# Substitutions in a helical minibinder against an RT0821/Lpp0805 family protein

The target was an RT0821/Lpp0805 family surface protein from Chelatococcus, possibly a single domain of it: MEDDVTASVPVVAQQASPLSPELTAEDWRRAKSAMSVALDPIGNGASAPWSNPETALSGSFAPAGQPYVKGDDVCRDFFADLVLQTGTRKLQGKACRPSGGEWSVVEAGPAKKRT

The starting design was an 88-residue minibinder: SESSSEKEVEEALRLFEEYINELRKLKKKSKNKQNKIMIDFMIEILEERKEIIKKNPKSKRMKSIIEDIKEIVKEFIKEIKESEQQQQ

Backbone model:
């Protein structure tokens, strides 16, 4: 447990995730790994799933376009599906990666358009 | 366990180094900051793949991974060169 699951973390805080307060830190670790796979330019645009058998939560990420530059970072839009205890959520967002760094979510919200 | 996988790994690593060198030359000639950033991104991705290949030399998907990378890198280089010319 590399995370500090300390006693004072609020339910919403998120120790876990910019996508949903229902995800624990471990859920998010698995989700972020799948996000990195989905956003990788070497992939063929396929969605990348994740799951956590301890929480029974799962989801997937898919790229929603080609990578682009914003400032000094490379960014890419994504669609995400989450299967939560409270139901399925469909999200869209943006993730950015600085040189030498990892993808992080800079924007996320309910999916607006799907075609 | 395939006996030729070490040879395929060596060839793949050599190919990735050639792409990285070509990308570095392309970056040096580029006049567009955004293209330079995108080229650096692709170089980082190739470096990460080199490390994965070194650590997993027996992957049965190796040939597929190499061919996917060839196509993506070639297309990326083409798009960068076209972008640089359209700045004219």
């Amino acid at each position: 447990m590399e995370d500090d699951v300390t006693a004072s973390v609020p339910v919403v805080a998120q120790q876990a995730s910019p996508l949903s307060p229902e995800l624990t830190a471990e859920d998010w670790r698995r989700a972020k790994s799948a996000m990195s796979v989905a956003l990788d330019p070497i992939g063929n645009g396929a969605s990348a799933p994740w799951s956590n058998p301890e929480t029974a939560l799962s989801g997937s990420f898919a790229p929603a376009g080609q990578p682009y530059v914003k400032g000094d970072d490379v960014c890419r839009d994504f669609f995400a599906d989450l299967v939560l205890q409270t139901g399925t959520r469909k999200l869209q967002g943006k993730a950015c990666r600085p040189s030498g760094g990892e993808w992080s979510v800079v924007e996320a919200g309910p999916a607006k358009k799907r075609t | 366990s395939e006996s030729s996988s070490e040879k395929e790994v060596e060839e793949a690593l050599r190919l990735f180094e050639e792409y990285i060198n070509e990308l570095r030359k392309l970056k040096k000639k580029s006049k567009n900051k955004q293209n330079k950033i995108m080229i650096d991104f692709m170089i980082e991705i190739l470096e990460e793949r080199k490390e994965i290949i070194k650590k997993n030399p027996k992957s049965k998907r190796m040939k597929s991974i190499i061919e996917d990378i060839k196509e993506i890198v070639k297309e990326f280089i083409k798009e960068i060169k076209e972008s640089e010319q359209q700045q004219q």

The site on the target comprised a loop running from D40 to N44, a stretch of strand and loop from P67 to V74, and a segment from R97 to G100 together with W103. The binder laid helix 2 across these, while helix 3 met the first loop. All structures and binding effects described here were computed, and none was measured. Each round applied one or more substitutions to the running best and was judged against it.

## The contact faces of helices 2 and 3

Round 1 introduced K33R/I37M/F41E into helix 2. Binder K33 had formed a salt bridge with target D72, I37 had rested on target V69 and D72, and F41 had sat among target P41, P67, V74, R97 and W103. The combination was predicted to be strongly deleterious, and the starting design remained the running best. No reliable bound arrangement emerged. A carboxylate in the largely nonpolar site of F41 was a plausible cause, although the substitutions were not tested separately.

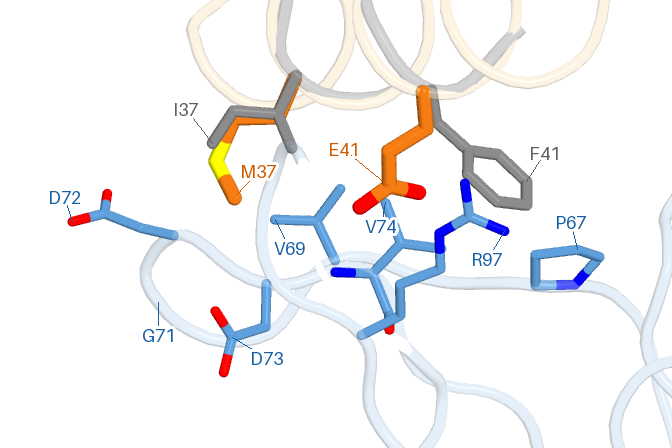
Binder F41E and I37M, superposed on the earlier design's pose near target P67, V69, D72, V74 and R97, with old side chains in gray, new ones in orange and target residues in blue. Dashes in these pictures mark polar contacts in a single prediction; the discussion ignores those that don't recur across predictions.

Round 2 made the single substitution D68R in helix 3, where the aspartate had only grazed target N44. This was predicted to be beneficial, and the variant became the running best. The arginine donated a hydrogen bond to the backbone of target G43 and lay against N44. Its length probably let it reach the loop, and its positive charge may have suited a surface bearing target D40.

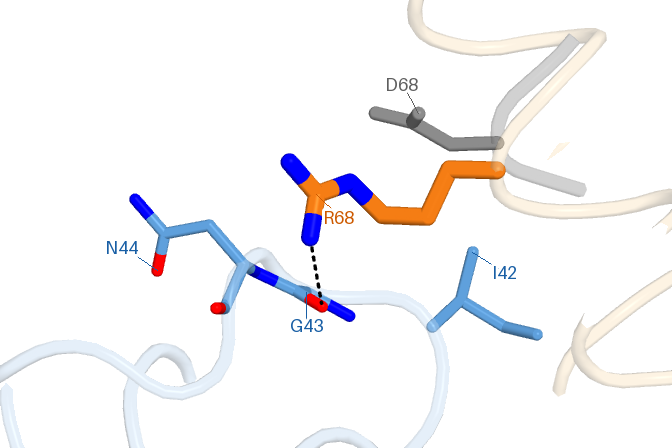
Binder D68R beside target I42, G43 and N44.

In round 3, E48Y/R49L/I69P altered both helices. Binder E48 had paired with target R97, R49 had paired with target D40 while leaning on I42, and I69 had also touched target I42. The predicted effect was strongly deleterious, and the variant was set aside. L49 and P69 still met target I42, but Y48 made no lasting contact and the salt bridges were gone. Their loss may have been compounded by proline, which lacks the backbone NH needed for helical hydrogen bonding.

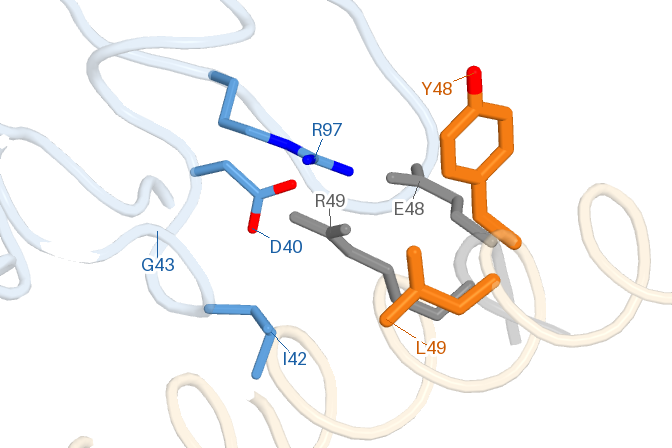
Binder R49L and E48Y with target D40, I42, G43 and R97.

Round 4 combined I37M/R68N/I69M/I72Y. Binder I37 had covered target V69 and D72, R68 had engaged target G43 and N44, and I69 and I72 had flanked target I42. The set was predicted to be strongly deleterious and was dropped. The complex could not be modelled with confidence, so no new contacts could be assigned. Asparagine may have been too short to replace R68, and tyrosine may have crowded target I42.

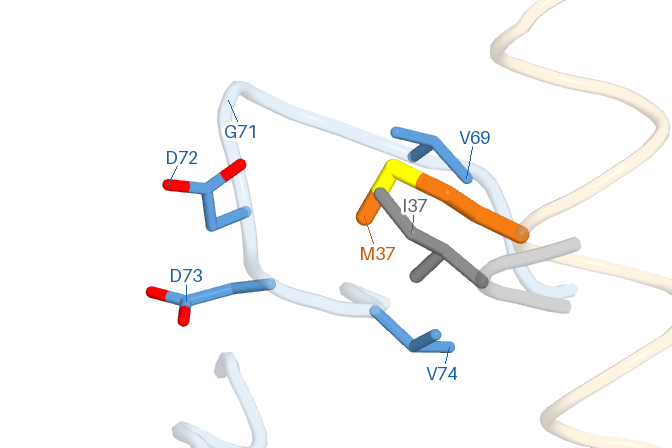
Binder I37M near target V69, G71, D72, D73 and V74.

Round 5 tested I37T/I45E/E48D. Alongside the contacts of binder I37 with target V69 and D72 and of E48 with target R97, this involved I45, which had lain over target P41 and I42. Prediction marked the variant as strongly deleterious, leaving the running best unchanged. Its placement on the target was uncertain. Bringing a charged glutamate onto proline and isoleucine was probably costly, although the shorter side chains at 37 and 48 could also have contributed.

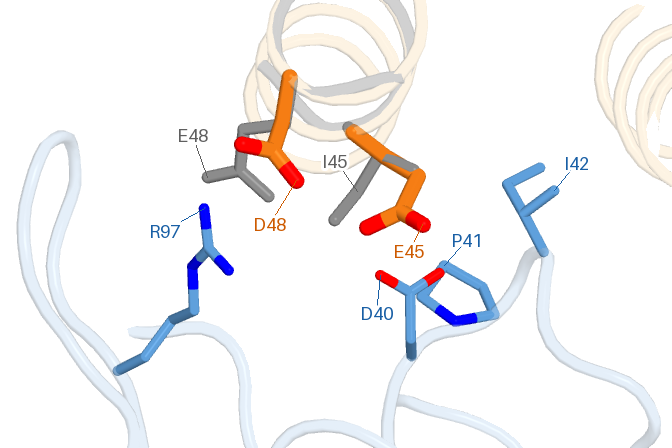
Binder I45E and E48D, superposed on the earlier design's pose, with target D40, P41, I42 and R97.

The substitutions in round 6 were I37P/M38A/E48Q/I72M. Binder I37 and M38 had together covered target P67, Y68, V69, D72 and V74, while E48 had paired with target R97 and I72 had touched target I42. This variant was predicted to be strongly deleterious and was not retained. No dependable binding geometry was found. Proline could have distorted helix 2, alanine offered little packing surface, and glutamine lacked the charge for a salt bridge.

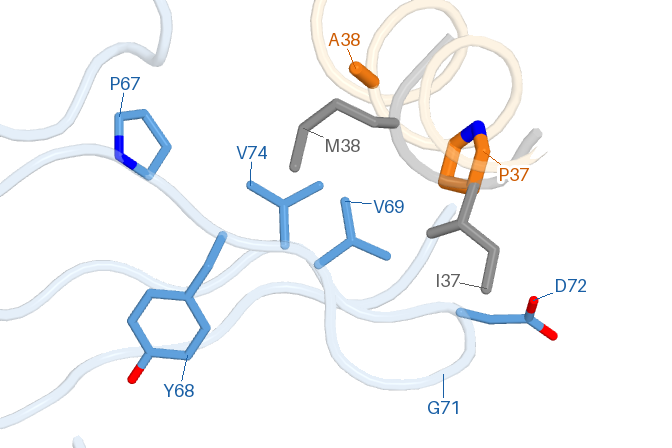
Binder I37P and M38A facing target P67, Y68, V69, G71, D72 and V74.

Round 7 brought together Q34E/I37M/M38Q/R68G. Binder Q34 and I37 had shared target V69, with I37 also on D72; M38 had touched target P67, Y68 and V74; and R68 had reached target G43 and N44. A strongly deleterious effect was predicted, so the running best stood. The model did not settle on a convincing complex. A more polar face over the target's valines and the removal of the arginine side chain were both possible explanations.

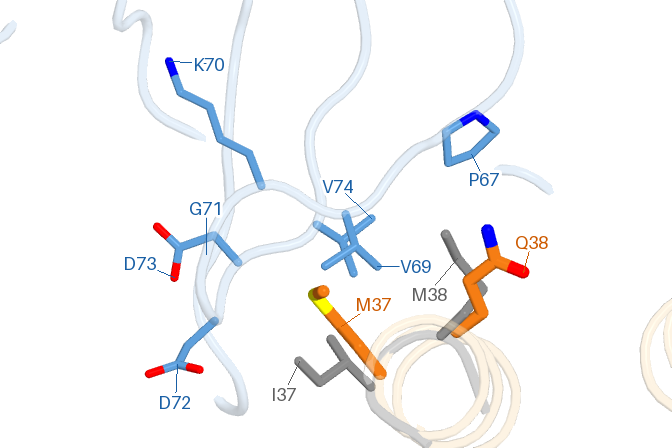
Binder M38Q and I37M, superposed on the earlier design's pose, near target P67, V69, D72 and V74.

Round 8 changed only the isoleucine lying on target V69 and D72, through I37K. The substitution was predicted to be strongly deleterious and was discarded. The lysine kept that packing, hydrogen-bonded to the backbone of target G71 and formed a salt bridge with D72, but binder K33 lost its own bridge to that aspartate. The lysines apparently competed for one partner. A flexible, charged chain may also have covered target V69 less well than isoleucine, whose particular shape had been lost in the methionine, threonine and proline variants too.

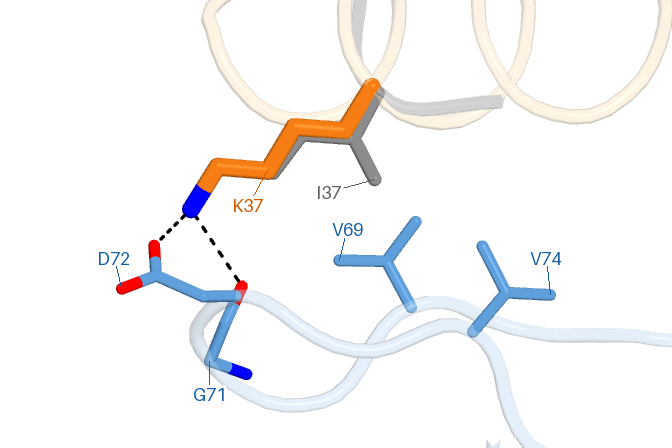
Binder I37K with target V69, G71, D72 and V74.

Round 9 introduced D40Q/R49Y/I72T. The binder's D40 had had no stable partner, R49 had paired with the target's D40 and touched I42, and binder I72 had also met target I42. Together these were predicted to be beneficial, and all were carried into the new running best. Y49 hydrogen-bonded to target D40 and packed against both it and I42, T72 stayed on I42, and Q40 brushed target S99. Tyrosine may have suited this mixed surface by supplying a ring and a polar tip, but its share of the gain was not isolated.

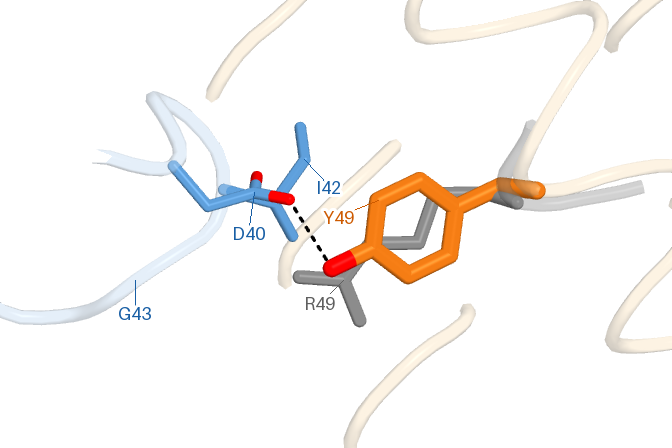
Binder R49Y beside target D40, I42 and G43.

## The scaffold behind the interface

Round 10 applied S4L/F16I/K55E/S59K to two loop positions and one each in helices 1 and 2, none of which had made steady contact with the target. The set was predicted to be beneficial and became the running best. The new residues likewise stayed clear of the target, so contacts did not explain the gain. An indirect effect on the binder's fold was possible.

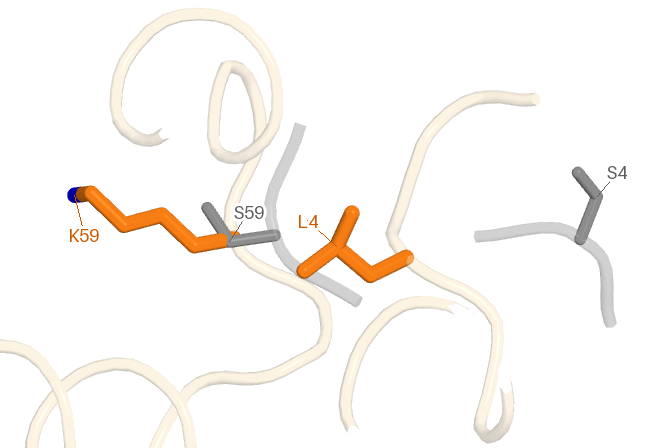
Binder S4L and S59K, with the previous binder superposed on the new pose and no target residue near enough to draw.

In round 11, K63D reversed the charge of a helix 3 residue that had no regular partner on the target. The change was predicted to be neutral and was not adopted. The aspartate found no partner either, suggesting that charge here mattered little.

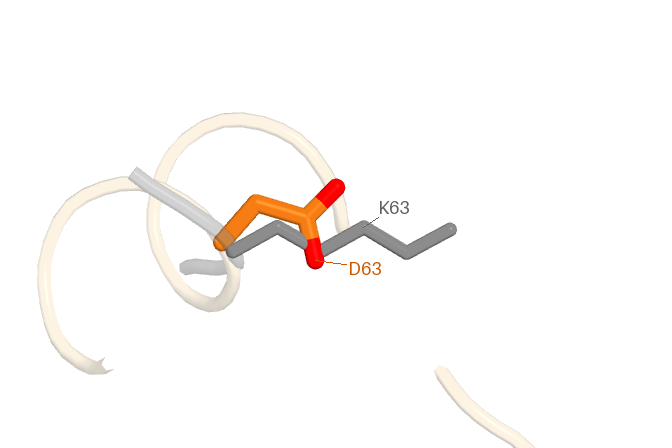
Binder K63D, with no target residue close enough to show.

Round 12 placed N21K in helix 1, where the asparagine had lain outside the interface. The predicted effect was neutral, and the running best was kept. The lysine also remained out of contact, which probably left its charge little to act on.

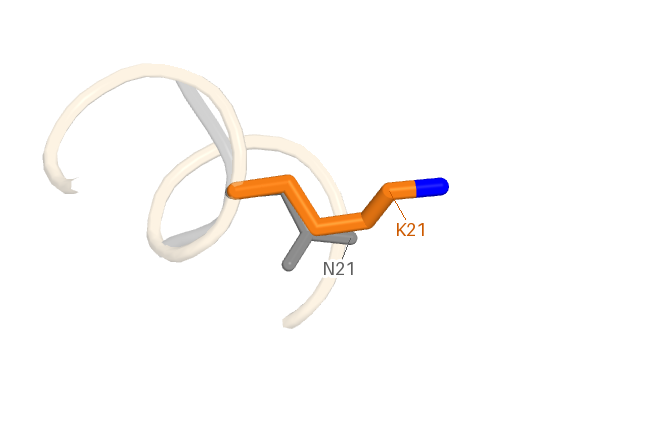
Binder N21K, too far from the target for any of its residues to be drawn.

## Helix 2 and its surroundings

Round 13 examined Q34K, at a binder position that had rested against target V69. It was predicted to be neutral, so glutamine stayed. Lysine made the same contact, presumably because the aliphatic stem of either residue could serve.

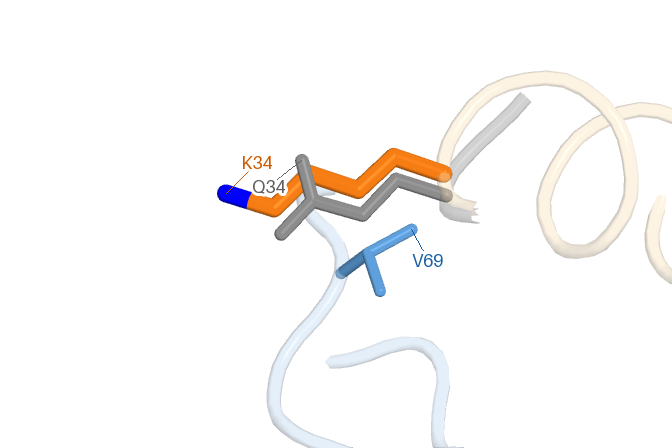
Binder Q34K next to target V69.

Round 14 tested Q34K/E44D/M62K. Binder Q34 had touched target V69, E44 had packed on target S99 and hydrogen-bonded to it and to the G100 backbone, and M62 had been uninvolved. The combination was neutral in the prediction and was not carried forward. K34 stayed on target V69 and K62 made no steady contact. D44 gave up the packing but preserved the hydrogen bonds, suggesting that the carboxylate mattered more than the chain length.

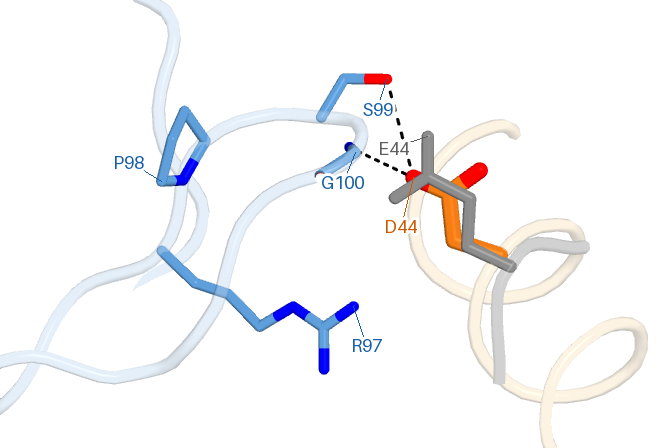
Binder E44D with target R97, P98, S99 and G100.

Round 15 made F41Y/E48Y/Y49Q. Binder F41 had occupied the site lined by target P41, P67, V74, R97 and W103, E48 had paired with target R97, and Y49 had engaged target D40 and I42. These substitutions were predicted to be deleterious, and the running best held. Y41 kept the same neighbors, but Y48 only skimmed target D40 and Q49 retained just I42. Binder M38 also lost a contact it had acquired with target V69. Losing the polar links to target R97 and D40 was a likely cause.

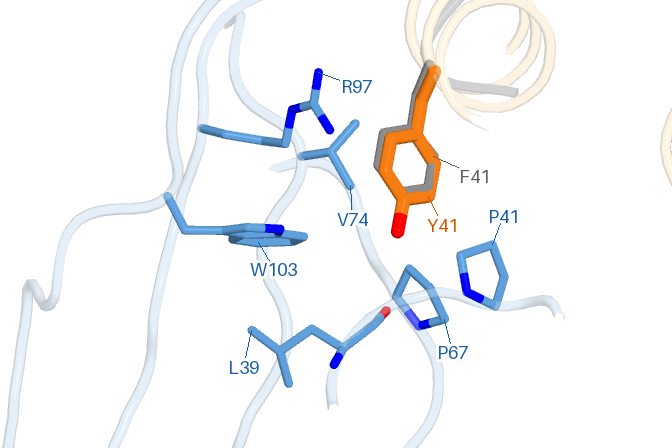
Binder F41Y among target L39, P41, P67, V74, R97 and W103.

Round 16 comprised K33R/Q34L/F41Y/E48D. The original residues had, respectively, paired with target D72, touched V69, filled the site around P67 and W103, and paired with R97. The prediction was deleterious, and the variant was passed over. R33 kept its salt bridge and added a hydrogen bond to the target G71 backbone, while L34 and Y41 preserved their packing. D48, however, had no stable partner, and binder M38 again left target V69. Aspartate was probably too short to reach target R97, though a cost from the hydroxyl of Y41 could not be excluded.

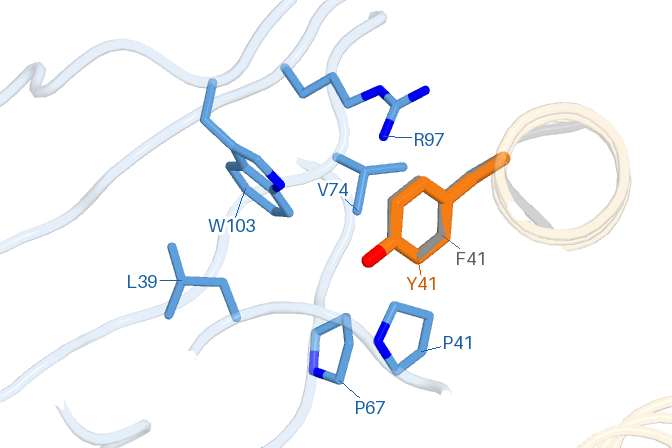
Binder F41Y in the site formed by target L39, P41, P67, V74, R97 and W103.

In round 17, V9G/I20L/I52A replaced nonpolar residues in helices 1 and 2 that had not consistently touched the target. They were predicted to be neutral and were not kept. The replacements also lay outside the interface. Glycine and alanine might have loosened the fold, but no such cost appeared in the modelled binding.

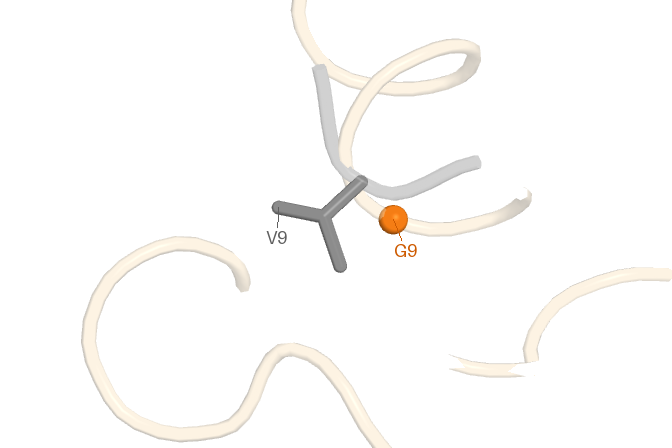
Binder V9G, with no target residue within drawing range.

Round 18 introduced Q34H/E48D/Y49F/I65M. Binder Q34 had touched target V69, E48 had paired with target R97, Y49 had hydrogen-bonded to target D40 while covering it and I42, and I65 had lightly met I42. The variant was predicted to be deleterious and did not displace the running best. H34 and F49 retained their packing, but F49 lacked the hydroxyl for the hydrogen bond, and neither D48 nor M65 held a contact. Lost polar interactions again offered the simplest explanation.

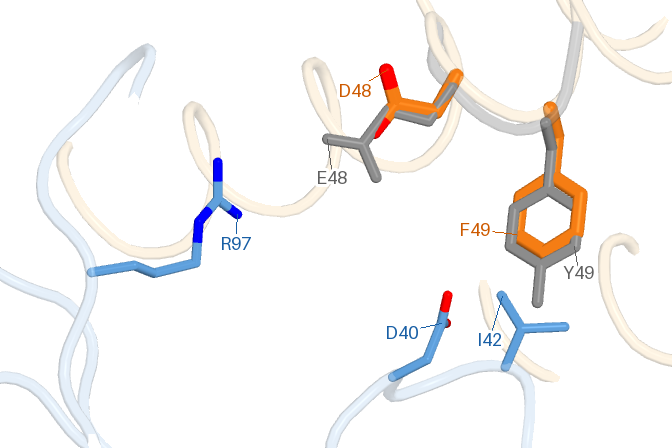
Binder Y49F and E48D with target D40, I42 and R97.

## The resulting interface

The best design overall came from round 10 and carried S4L/F16I/D40Q/R49Y/K55E/S59K/D68R/I72T. It was predicted to bind far better than the starting design, with a confidently modelled interface. In that model binder R68 hydrogen-bonded to the backbone of target I42 and packed on I42 and G43, and binder E44 no longer had its initial salt bridge with target R97.

Its sequence was: SESLSEKEVEEALRLIEEYINELRKLKKKSKNKQNKIMIQFMIEILEEYKEIIKENPKKKRMKSIIERIKETVKEFIKEIKESEQQQQ

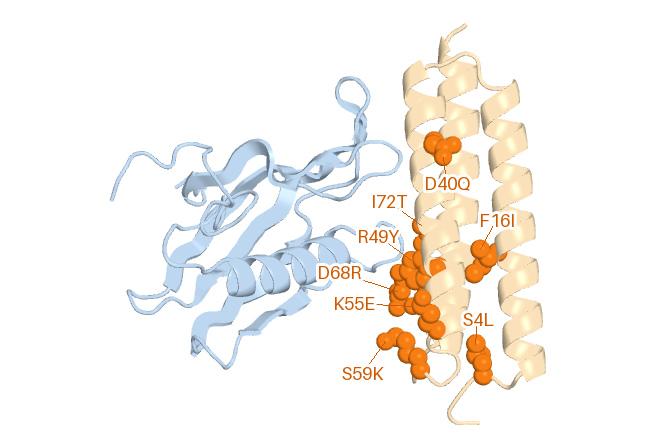
The final complex, with the target in pale blue, the binder in pale orange and side chains differing from the start as orange spheres.

The predictions favored a nonpolar stripe on binder helix 2: I37 and M38 over target V69 and V74, an aromatic F41 beside target P67 and W103, and M42 and I45 against target P41. Around it they favored a positive residue at binder position 33 for target D72, a carboxylate at 44 for target S99 and G100, a glutamate at 48 long enough to reach target R97, and tyrosine at 49 for target D40 and I42. On helix 3, arginine at 68 suited the target's loop backbone, with I69 and a compact residue at 72 against target I42. Binder position 34 accepted glutamine or lysine.

The predictions argued against charge within the nonpolar stripe, proline in the contacting helices, and shortening or neutralizing binder E48. Most of these warnings rested on combined substitutions. Only I37K was tested alone among them, and it showed that added polar contacts could accompany much weaker predicted binding.